A histidine flanked by a glutamate and an aspartate is the most distinctive residue of this site on the target, a bacterial reactive intermediate/imine deaminase. The binder is an antibody Fv. All structures and outcomes described here are computational predictions, untested by experiment.

The target sequence is: MSHHRETVTAVGAPEAAGPYSHAVQAGGLIFLSGQTPVDPETRKLVEGDIGARTRRCLDNLGIVAAAAGATLEHDAVRCGIYVTDIATFKDVNAAYGCYFGDTPPARSTIGVASLPLGADIEIDAILAVPER

The starting design is: VH: EVQLVQSGAEVKKPGESLKISCKGSGYDFAGYFLGWVRQMPGKGLEWMGDIYPRLSVSYYSEKFKVQVTISADKSISTAYLQWSSLKASDTAMYYCARRSRGRHSPLEYWGQGTLVTVSS VL: DIVMTQTPLSLSVTPGQPASISCRSSQSVVRSNGNTYLHWYLQKPGQSPQLLIYEASNRAEGVPDRFSGSGSGTDFTLKISRVEAEDVGVYYCMQTRNIQATFGQGTKVEIK

Backbone model:
């Protein structure tokens, strides 16, 4: 069994702002770094409501998934959702739910003190490597 | 039943623009990678690029990166291959084909091909 | 780019006899998950290519069991145990290990 790991760099996703990769593939899984709702072209947090920012996080993860040869909506097995205000939970769920159909990944949603860039939401994911 | 139906044959002159299409049915069009493959007359197959329609993310062969544009309109389940200025060397059969899953998966379902002839 | 080299480029086979086509990659086509990203296609005269074998050894849906794939790392073989008239065409191997997917140059199979 291989112990090798492979890093993924996603052109078109927000640049990594520190010592991390967009994703790492190992052991039949793909581990995606957390994404804030940064627009990769403007390099700024998108405006609008928390639903719009949730969708931007998921779109950023989707770009990374595509670079890894997978898709977020079909291959995600786990997502972590980190918010600075847990009271936004319902609005986050509404936007998140539209992204995943009848078989959503496993999930944690937690409130945190702060996030990078002053963001109010960040999302990460683990994907299964698509096999067929 | 997954089907990919391509637009009809084209006869063009050098310097003209062209946009050919591939319409997918029988599956969630936006959720699968769709690729384009060129076959010059009497030659082998060449992968040109893929698109993931949900996010309009395209991946190009380095050979074709500046020669063509790959796009999609997911509202009508259609992908496109486009030239801004055709050359005689673009004369070829062009296939669209859907990946079975991710971008490392095989091209499982193929369109019927679109013959493009570019001549004076 | 990973260069895919097929041998032979042309093969003339008596009906009912076996045929074997080799595909060699310039680099390993195995990823860290252990999967082998090597596939085989047949393009019959006047038709679109069709998938025969995926991930080195798995037959695609509807492909007869006289077709088999084997190999590892950089060396792969497609075998036809008993060639039939409908097997005529050009066979291609393809790697999808990298973003820059590449095909072999093709092996034309004809009936004697």
């Amino acid at each position: 069994m291989s112990h090798h790991r492979e890093t993924v760099t996603a052109v078109g996703a927000p640049e990594a702002a520190g010592p991390y990769s967009h994703a790492v593939q190992a052991g039949g899984l793909i581990f995606l770094s957390g994404q804030t709702p940064v627009d990769p072209e403007t390099r700024k947090l998108v405006e609008g409501d928390i639903g719009a920012r949730t969708r931007r996080c998921l779109d950023n993860l989707g770009i990374v998934a595509a670079a890894a040869g997978a898709t977020l909506e079909h291959d995600a097995v786990r997502c972590g959702i980190y918010v600075t205000d847990i009271a936004t939970f319902k609005d986050v769920n509404a936007a998140y739910g539209c992204y995943f159909g009848d078989t959503p990944p496993a999930r944690s949603t937690i409130g945190v003190a702060s996030l990078p860039l002053g963001a109010d939401i960040e999302i990460d994911a683990i994907l299964a490597v698509p096999e067929r | 039943e997954v089907q990919l139906v391509q637009s009809g044959a084209e006869v063009k002159k050098p310097g003209e623009s062209l946009k050919i299409s591939c319409k997918g049915s029988g599956y969630d069009f936006a959720g699968y990678f769709l690729g384009w493959v060129r076959q010059m007359p009497g030659k082998g197959l060449e992968w040109m690029g893929d698109i993931y329609p949900r996010l309009s993310v395209s991946y190009y062969s380095e050979k074709f990166k500046v020669q063509v544009t790959i796009s999609a309109d997911k509202s009508i389940s259609t992908a496109y291959l486009q030239w801004s200025s055709l050359k005689a060397s673009d004369t070829a059969m062009y296939y669209c084909a859907r990946r079975s899953r991710g971008r490392h998966s095989p091209l499982e379902y193929w369109g019927q091909g679109t013959l493009v002839t570019v001549s004076s | 780019d990973i260069v895919m080299t097929q041998t032979p480029l042309s093969l003339s086979v008596t009906p009912g006899q076996p045929a074997s086509i080799s595909c060699r990659s310039s680099q390993s086509v195995v990823r860290s998950n252990g999967n082998t990203y090597l596939h085989w296609y047949l393009q019959k005269p006047g038709q679109s290519p069709q998938l025969l074998i995926y991930e080195a050894s798995n037959r695609a849906e509807g492909v007869p069991d006289r077709f088999s794939g084997s190999g590892s790392g950089t060396d792969f073989t497609l075998k036809i145990s008993r060639v039939e008239a409908e097997d005529v065409g050009v066979y291609y191997c393809m790697q999808t290990r990298n973003i820059q997917a590449t095909f072999g140059q093709g092996t034309k199979v004809e009936i004697k």

Binder residues carry the prefix H: or L: for the heavy or light chain, and target residues carry none. Numbering is sequential along each chain.

In the starting model, that histidine, H74, meets H:G31, H:Y32 and H:R101, while its neighbours E73 and D75 pair with H:R54 and H:R101, respectively. The small residues from A66 to A70, where a helix gives way to a loop, face H:F33, H:Y59 and H:R103. The light chain reaches H4, E6 and Q25. Each mutant is made from and compared with the current lead, initially this design.

H:R101G with L:R97T is likely a setback. H:R101, in CDR-H3, lies against H74 and P130, hydrogen-bonds to the H74 backbone and pairs with D75, while L:R97, in CDR-L3, pairs with E6. Neither glycine nor threonine offers that reach or charge, and the mutant cannot be placed reliably on the target. Either loss could be responsible.

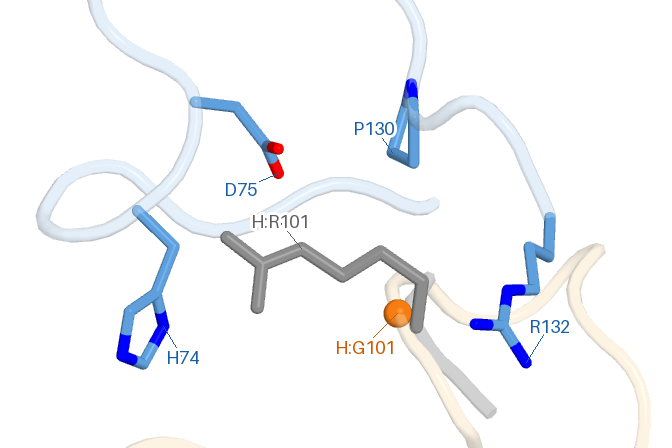
H:R101G is shown with the old side chain in gray, the new residue in orange, and target H74, D75, P130 and R132 in blue. Here and below, any dashes link polar atoms that lie close in one sampled model; the text goes by what most predictions agree on, which may be fewer bonds.

Together, H:R101Y, L:S32R, L:N33F and L:E55L are expected to lower affinity greatly. Tyrosine cannot keep the salt bridge to D75, and arginine may crowd the spot where L:S32, in CDR-L1, meets H4 and E6. L:N33 and L:E55 only graze the target beforehand. With no dependable model of the complex, these explanations remain tentative.

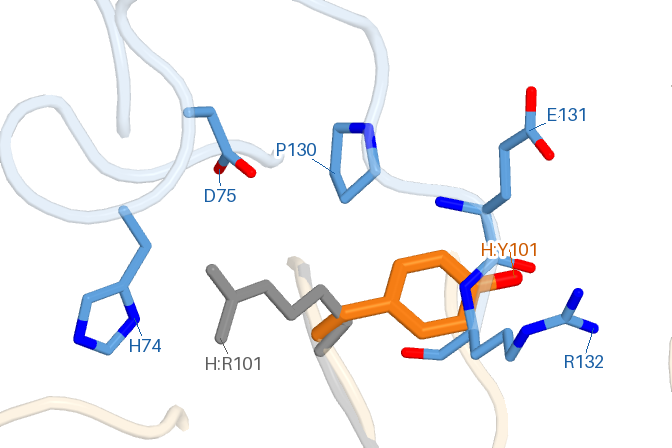
H:R101Y is overlaid on the earlier design's pose, near target H74, D75 and P130.

The predicted effect of H:Y52V with H:S100T is a large reduction in binding. H:Y52, in CDR-H2, rests on T71 and hydrogen-bonds to E73, and H:S100, in CDR-H3, bonds to the R132 backbone. The new contacts are uncertain. Valine lacks both ring and hydroxyl, whereas threonine keeps a hydroxyl, so the tyrosine's removal is the more obvious suspect.

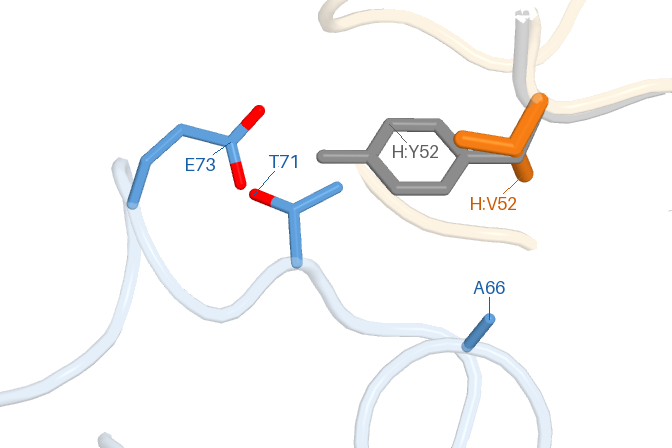
H:Y52V is overlaid on the earlier design's pose, near target A66, T71 and E73.

Placed in the current lead, H:R54K and H:S100G shift predicted binding strongly for the better. The CDR-H2 lysine gives up the arginine's salt bridge but lies against Y99 as well as E73, and the glycine loses the bond to R132. Elsewhere, L:S32 gains hydrogen bonds to E6 and Q25, and H:F33 leaves G69. This suggests that the Fv settles differently, perhaps helped by a more flexible CDR-H3, although neither substitution can be credited alone. Both are carried forward.

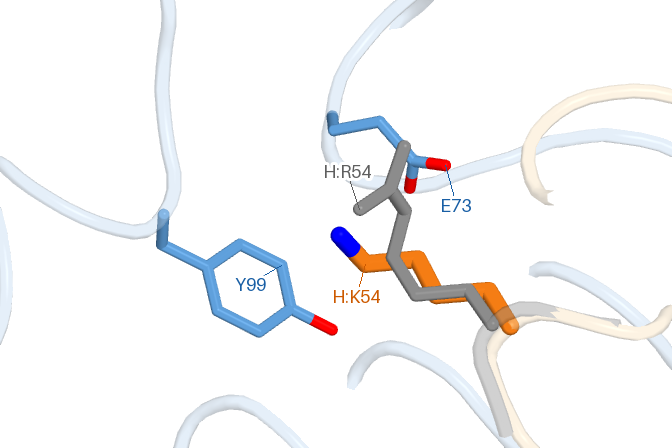
H:R54K is shown beside target E73 and Y99.

The binder bearing H:L107F and L:A101S is predicted to hold the target better than the current lead. These positions, in CDR-H3 and CDR-L3, make no stable target contact before or after, so the contacts do not explain the gain. An indirect effect on loop support is possible. This mutant becomes the current lead.

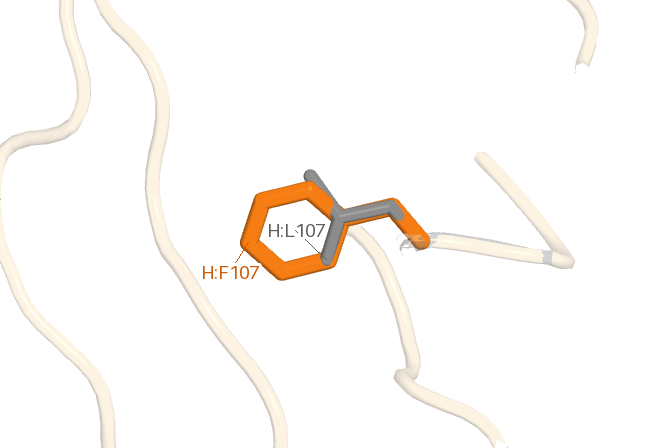
H:L107F is shown with no target residue close enough to be drawn.

L:N33D with L:N35R is likely a wash. In CDR-L1, position 33 loses its backbone hydrogen bond with G27 and only brushes Q25 and V129, while position 35 goes from grazing E131 to bonding with the P130 backbone. H:L55 also loses contact with D59. The gain and losses may cancel, and the current lead stands.

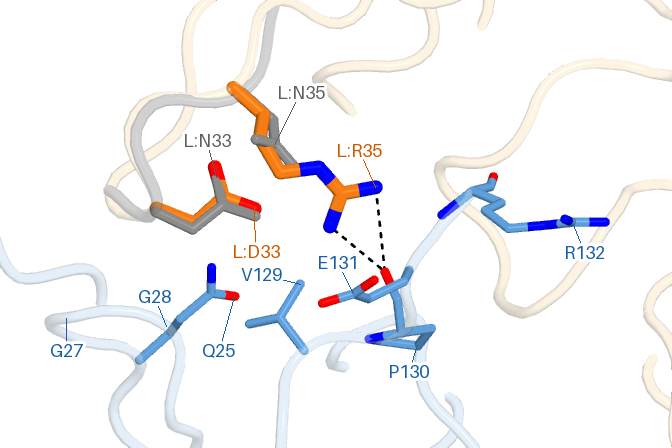
L:N33D and L:N35R are shown near target Q25, G27, V129, P130 and E131.

H:K54Y and L:S32T are expected to lower affinity sharply. In the current lead, H:K54 lies along E73 and Y99, while L:S32 touches H4 and hydrogen-bonds to E6, Q25 and the G27 backbone. A rigid ring may fit poorly where the flexible lysine sits, or threonine's methyl group may disturb the serine's polar network. No reliable pose emerges to distinguish these possibilities.

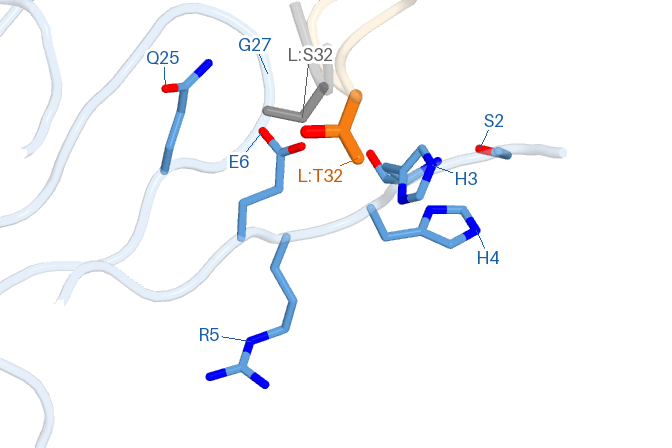
L:S32T is overlaid on the earlier design's pose, near target H4, E6, Q25 and G27.

What H:F33V, H:R101T, H:R103H and L:S32Q do to computed binding is reduce it severely. All replace interface residues: H:F33, in CDR-H1, covers A66, H:R101 engages H74 and D75, and L:S32 bonds to E6 and Q25. H:R103, in CDR-H3, bonds to the backbone of A66 and A67 and, through its own backbone, to G69. Arginine suits the exposed carbonyls at a helix end, which histidine may not reach. The mutant's placement is unresolved, and the blame cannot be divided.

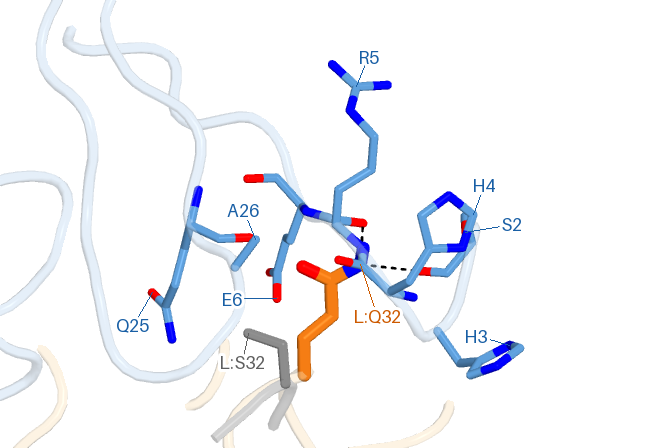
L:S32Q is shown near target H4, E6 and Q25.

L:R31N and L:R97D, placed in the current lead, leave predicted binding about where it was. The arginines' salt bridges to E6 disappear, although asparagine keeps the hydrogen bond to Q25. Elsewhere, H:R101 gains a bond to the H74 backbone, L:N33 meets V129, and H:H104 loses its bond to A68. Charge pairing with E6 thus appears dispensable, which points to H:R101G as the likelier cause of the first mutant's setback. Neither substitution is kept.

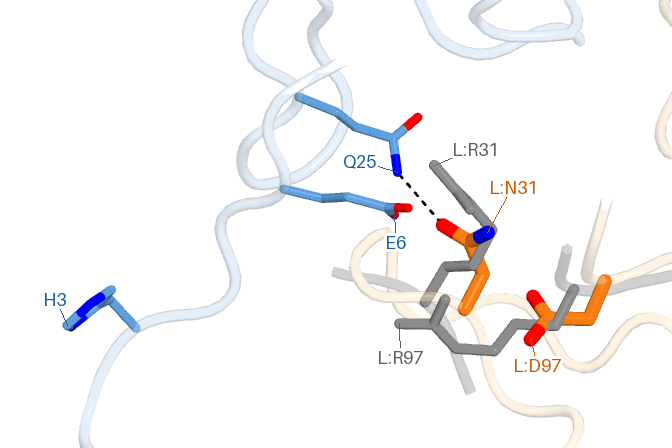
L:R31N and L:R97D are shown with target H3, E6 and Q25.

The binder bearing H:K54R and H:R103P is predicted to bind far worse than the current lead. Position 54, beside E73 and Y99, reverts to its original residue. Proline removes the side chain that bonds to A66 and A67, and its constrained backbone, lacking an amide hydrogen, may also disrupt the pairing with G69. It seems the likelier culprit, but the bound arrangement is uncertain and the reversion may contribute.

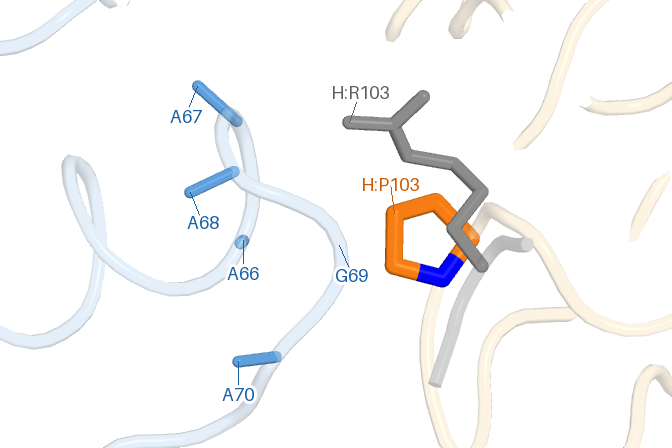
H:R103P is shown beside target A66 to A70.

H:F33L with H:R103E is likely a major setback. Leucine replaces the aromatic ring over A66, and glutamate puts a negative charge where arginine donates hydrogen bonds to the A66 and A67 carbonyls. An acid should be poorly suited to this end of a helix, though no trustworthy complex is available to show it.

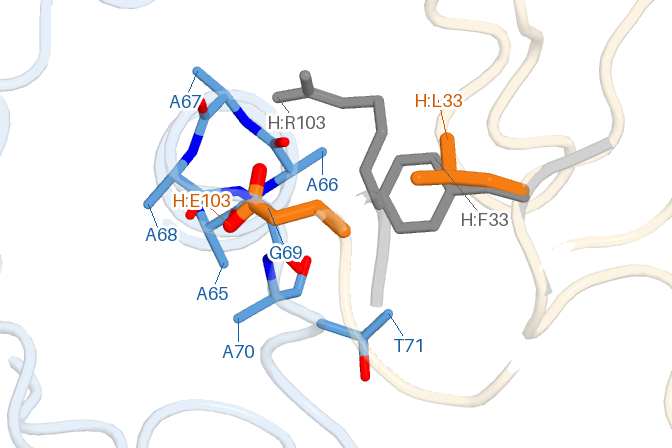
H:R103E and H:F33L are overlaid on the earlier design's pose, near target A65 to T71.

H:D28S, H:L55Y, H:R101Y and L:R31K are together expected to weaken affinity greatly. H:D28 only skims H74, and position 31 of the light chain has already tolerated asparagine. Suspicion therefore falls on the tyrosines: one removes the charge facing D75, and the other may be too bulky where H:L55 fits against D59, G62 and I63. Their own contacts cannot be assigned.

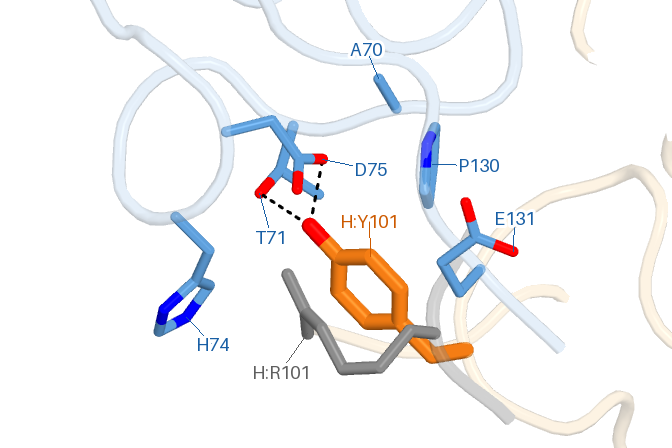
H:R101Y is shown near target T71, H74, D75 and P130.

The modelled effect of H:F33I with H:R103P is a steep drop in binding. The ring on A66 and the arginine at the helix end are again both removed, and no clear binding mode remains. Proline now fares badly with H:K54 intact, which strengthens the case against it without clearing the isoleucine.

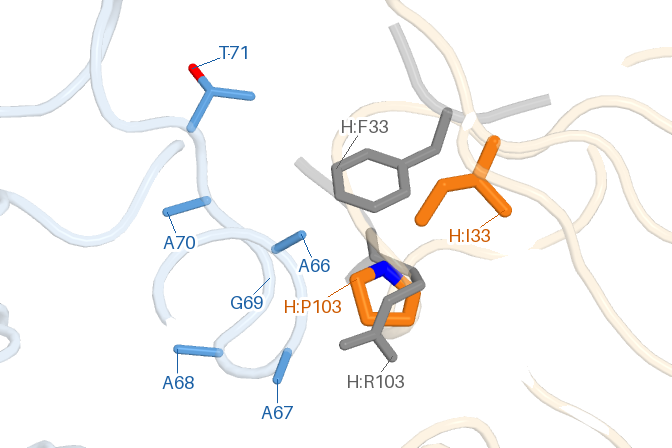
H:R103P and H:F33I are shown beside target A66 to T71.

Introduced into the current lead, H:R101Y and H:H104R shift predicted binding strongly for the worse. H:R101 engages H74 and D75, while H:H104 lies on G69 and bonds to the A68 backbone. The mutant has no well-defined pose. A new arginine further along CDR-H3 apparently cannot replace the one at 101, and losing the histidine may carry its own cost.

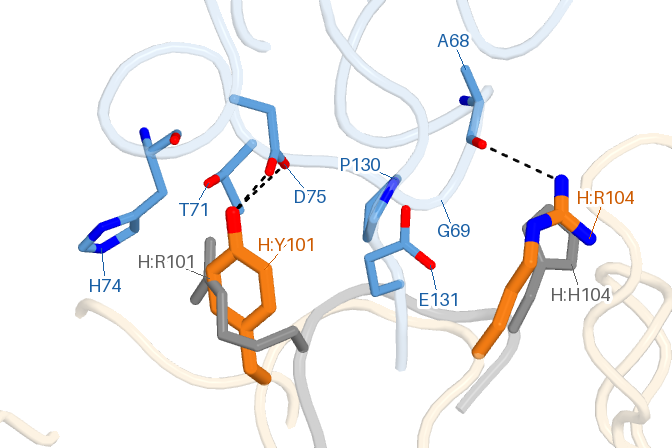
H:R101Y and H:H104R are shown near target A68, G69, H74 and D75.

The binder bearing H:A30T, L:N35R, L:T36S and L:A60L is expected to grip the target better than the current lead. L:R35 again bonds to the P130 backbone, this time with L:N33 retained. L:L60, in CDR-L2, newly brushes R132, while H:T30 and L:S36, like their predecessors, make no lasting contact. L:E61 gains a salt bridge to R132, and L:R31 settles against E6. Better engagement of the target's C-terminal tail plausibly explains the gain, though no substitution is isolated. All four are carried forward.

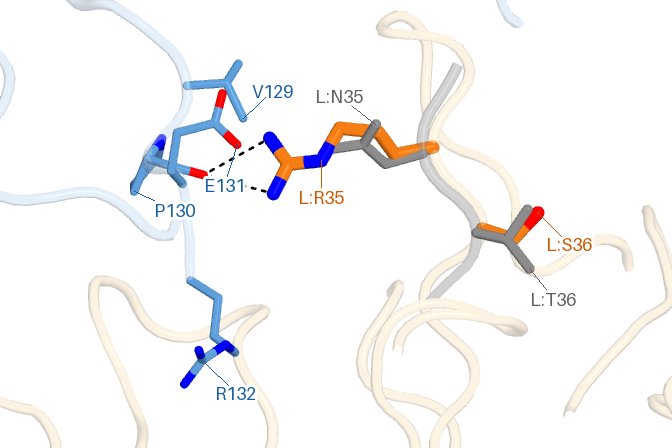
L:N35R and L:T36S are shown with target V129 to R132.

H:F33M with H:R103L is likely a large step backward. Methionine preserves the contact with A66, but leucine only grazes A66 and G69, making none of the arginine's hydrogen bonds. H:Y59 also lets go of A66, and H:H104 loses its bond to A68. New contacts of H:V57 with I63 and H:R101 with T71 do not appear to compensate. This pattern suggests that H:R103 helps hold its neighbours on the helix end.

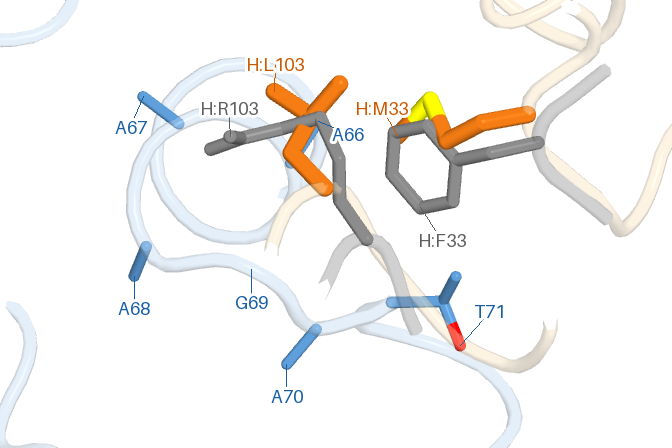
H:R103L and H:F33M are shown beside target A66 to T71.

The best design overall carries H:A30T, H:R54K, H:S100G, H:L107F, L:N35R, L:T36S, L:A60L and L:A101S. It is predicted to bind far better than the starting design, and its interface is modelled with confidence.

Its sequence is: VH: EVQLVQSGAEVKKPGESLKISCKGSGYDFTGYFLGWVRQMPGKGLEWMGDIYPKLSVSYYSEKFKVQVTISADKSISTAYLQWSSLKASDTAMYYCARRGRGRHSPFEYWGQGTLVTVSS VL: DIVMTQTPLSLSVTPGQPASISCRSSQSVVRSNGRSYLHWYLQKPGQSPQLLIYEASNRLEGVPDRFSGSGSGTDFTLKISRVEAEDVGVYYCMQTRNIQSTFGQGTKVEIK

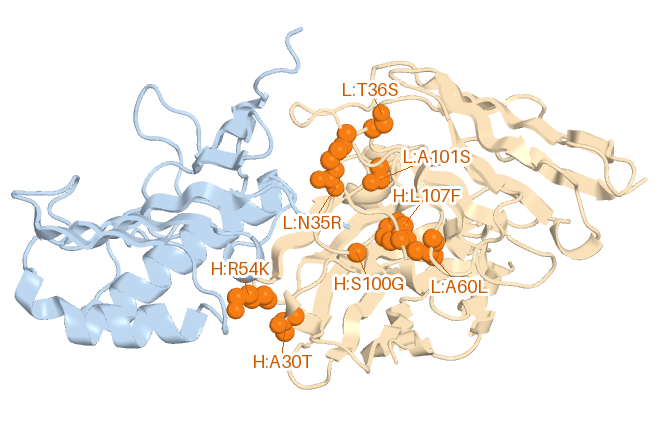
The final complex is shown with the target in pale blue, the binder in pale orange, and side chains that differ from the start as orange spheres.

The predictions favor a binder that satisfies the exposed backbone from A66 to G69, using arginine at H:103 and hydrogen bonds from H:Y59 and H:H104, with H:F33 covering A66. They also favor arginine at H:101, against H74 and P130, although its salt bridge to D75 is absent from the final model. In CDR-H2, the preferred set is tyrosine at H:52 for T71 and E73, lysine at H:54 (gained together with glycine at H:100) and leucine at H:55 against the helix. On the light chain, it is a small hydroxyl side chain at L:32 near E6 and Q25, with L:R35 and L:E61 holding the C-terminal tail.

The predictions disfavor replacing either of the arginines at H:101 and H:103, shrinking H:Y52, or adding bulk at L:32, H:54 or H:55, whereas the salt bridges to E6 appear negotiable. Each preference is inferred from combined substitutions, and H:F33 in particular never changes without H:R103.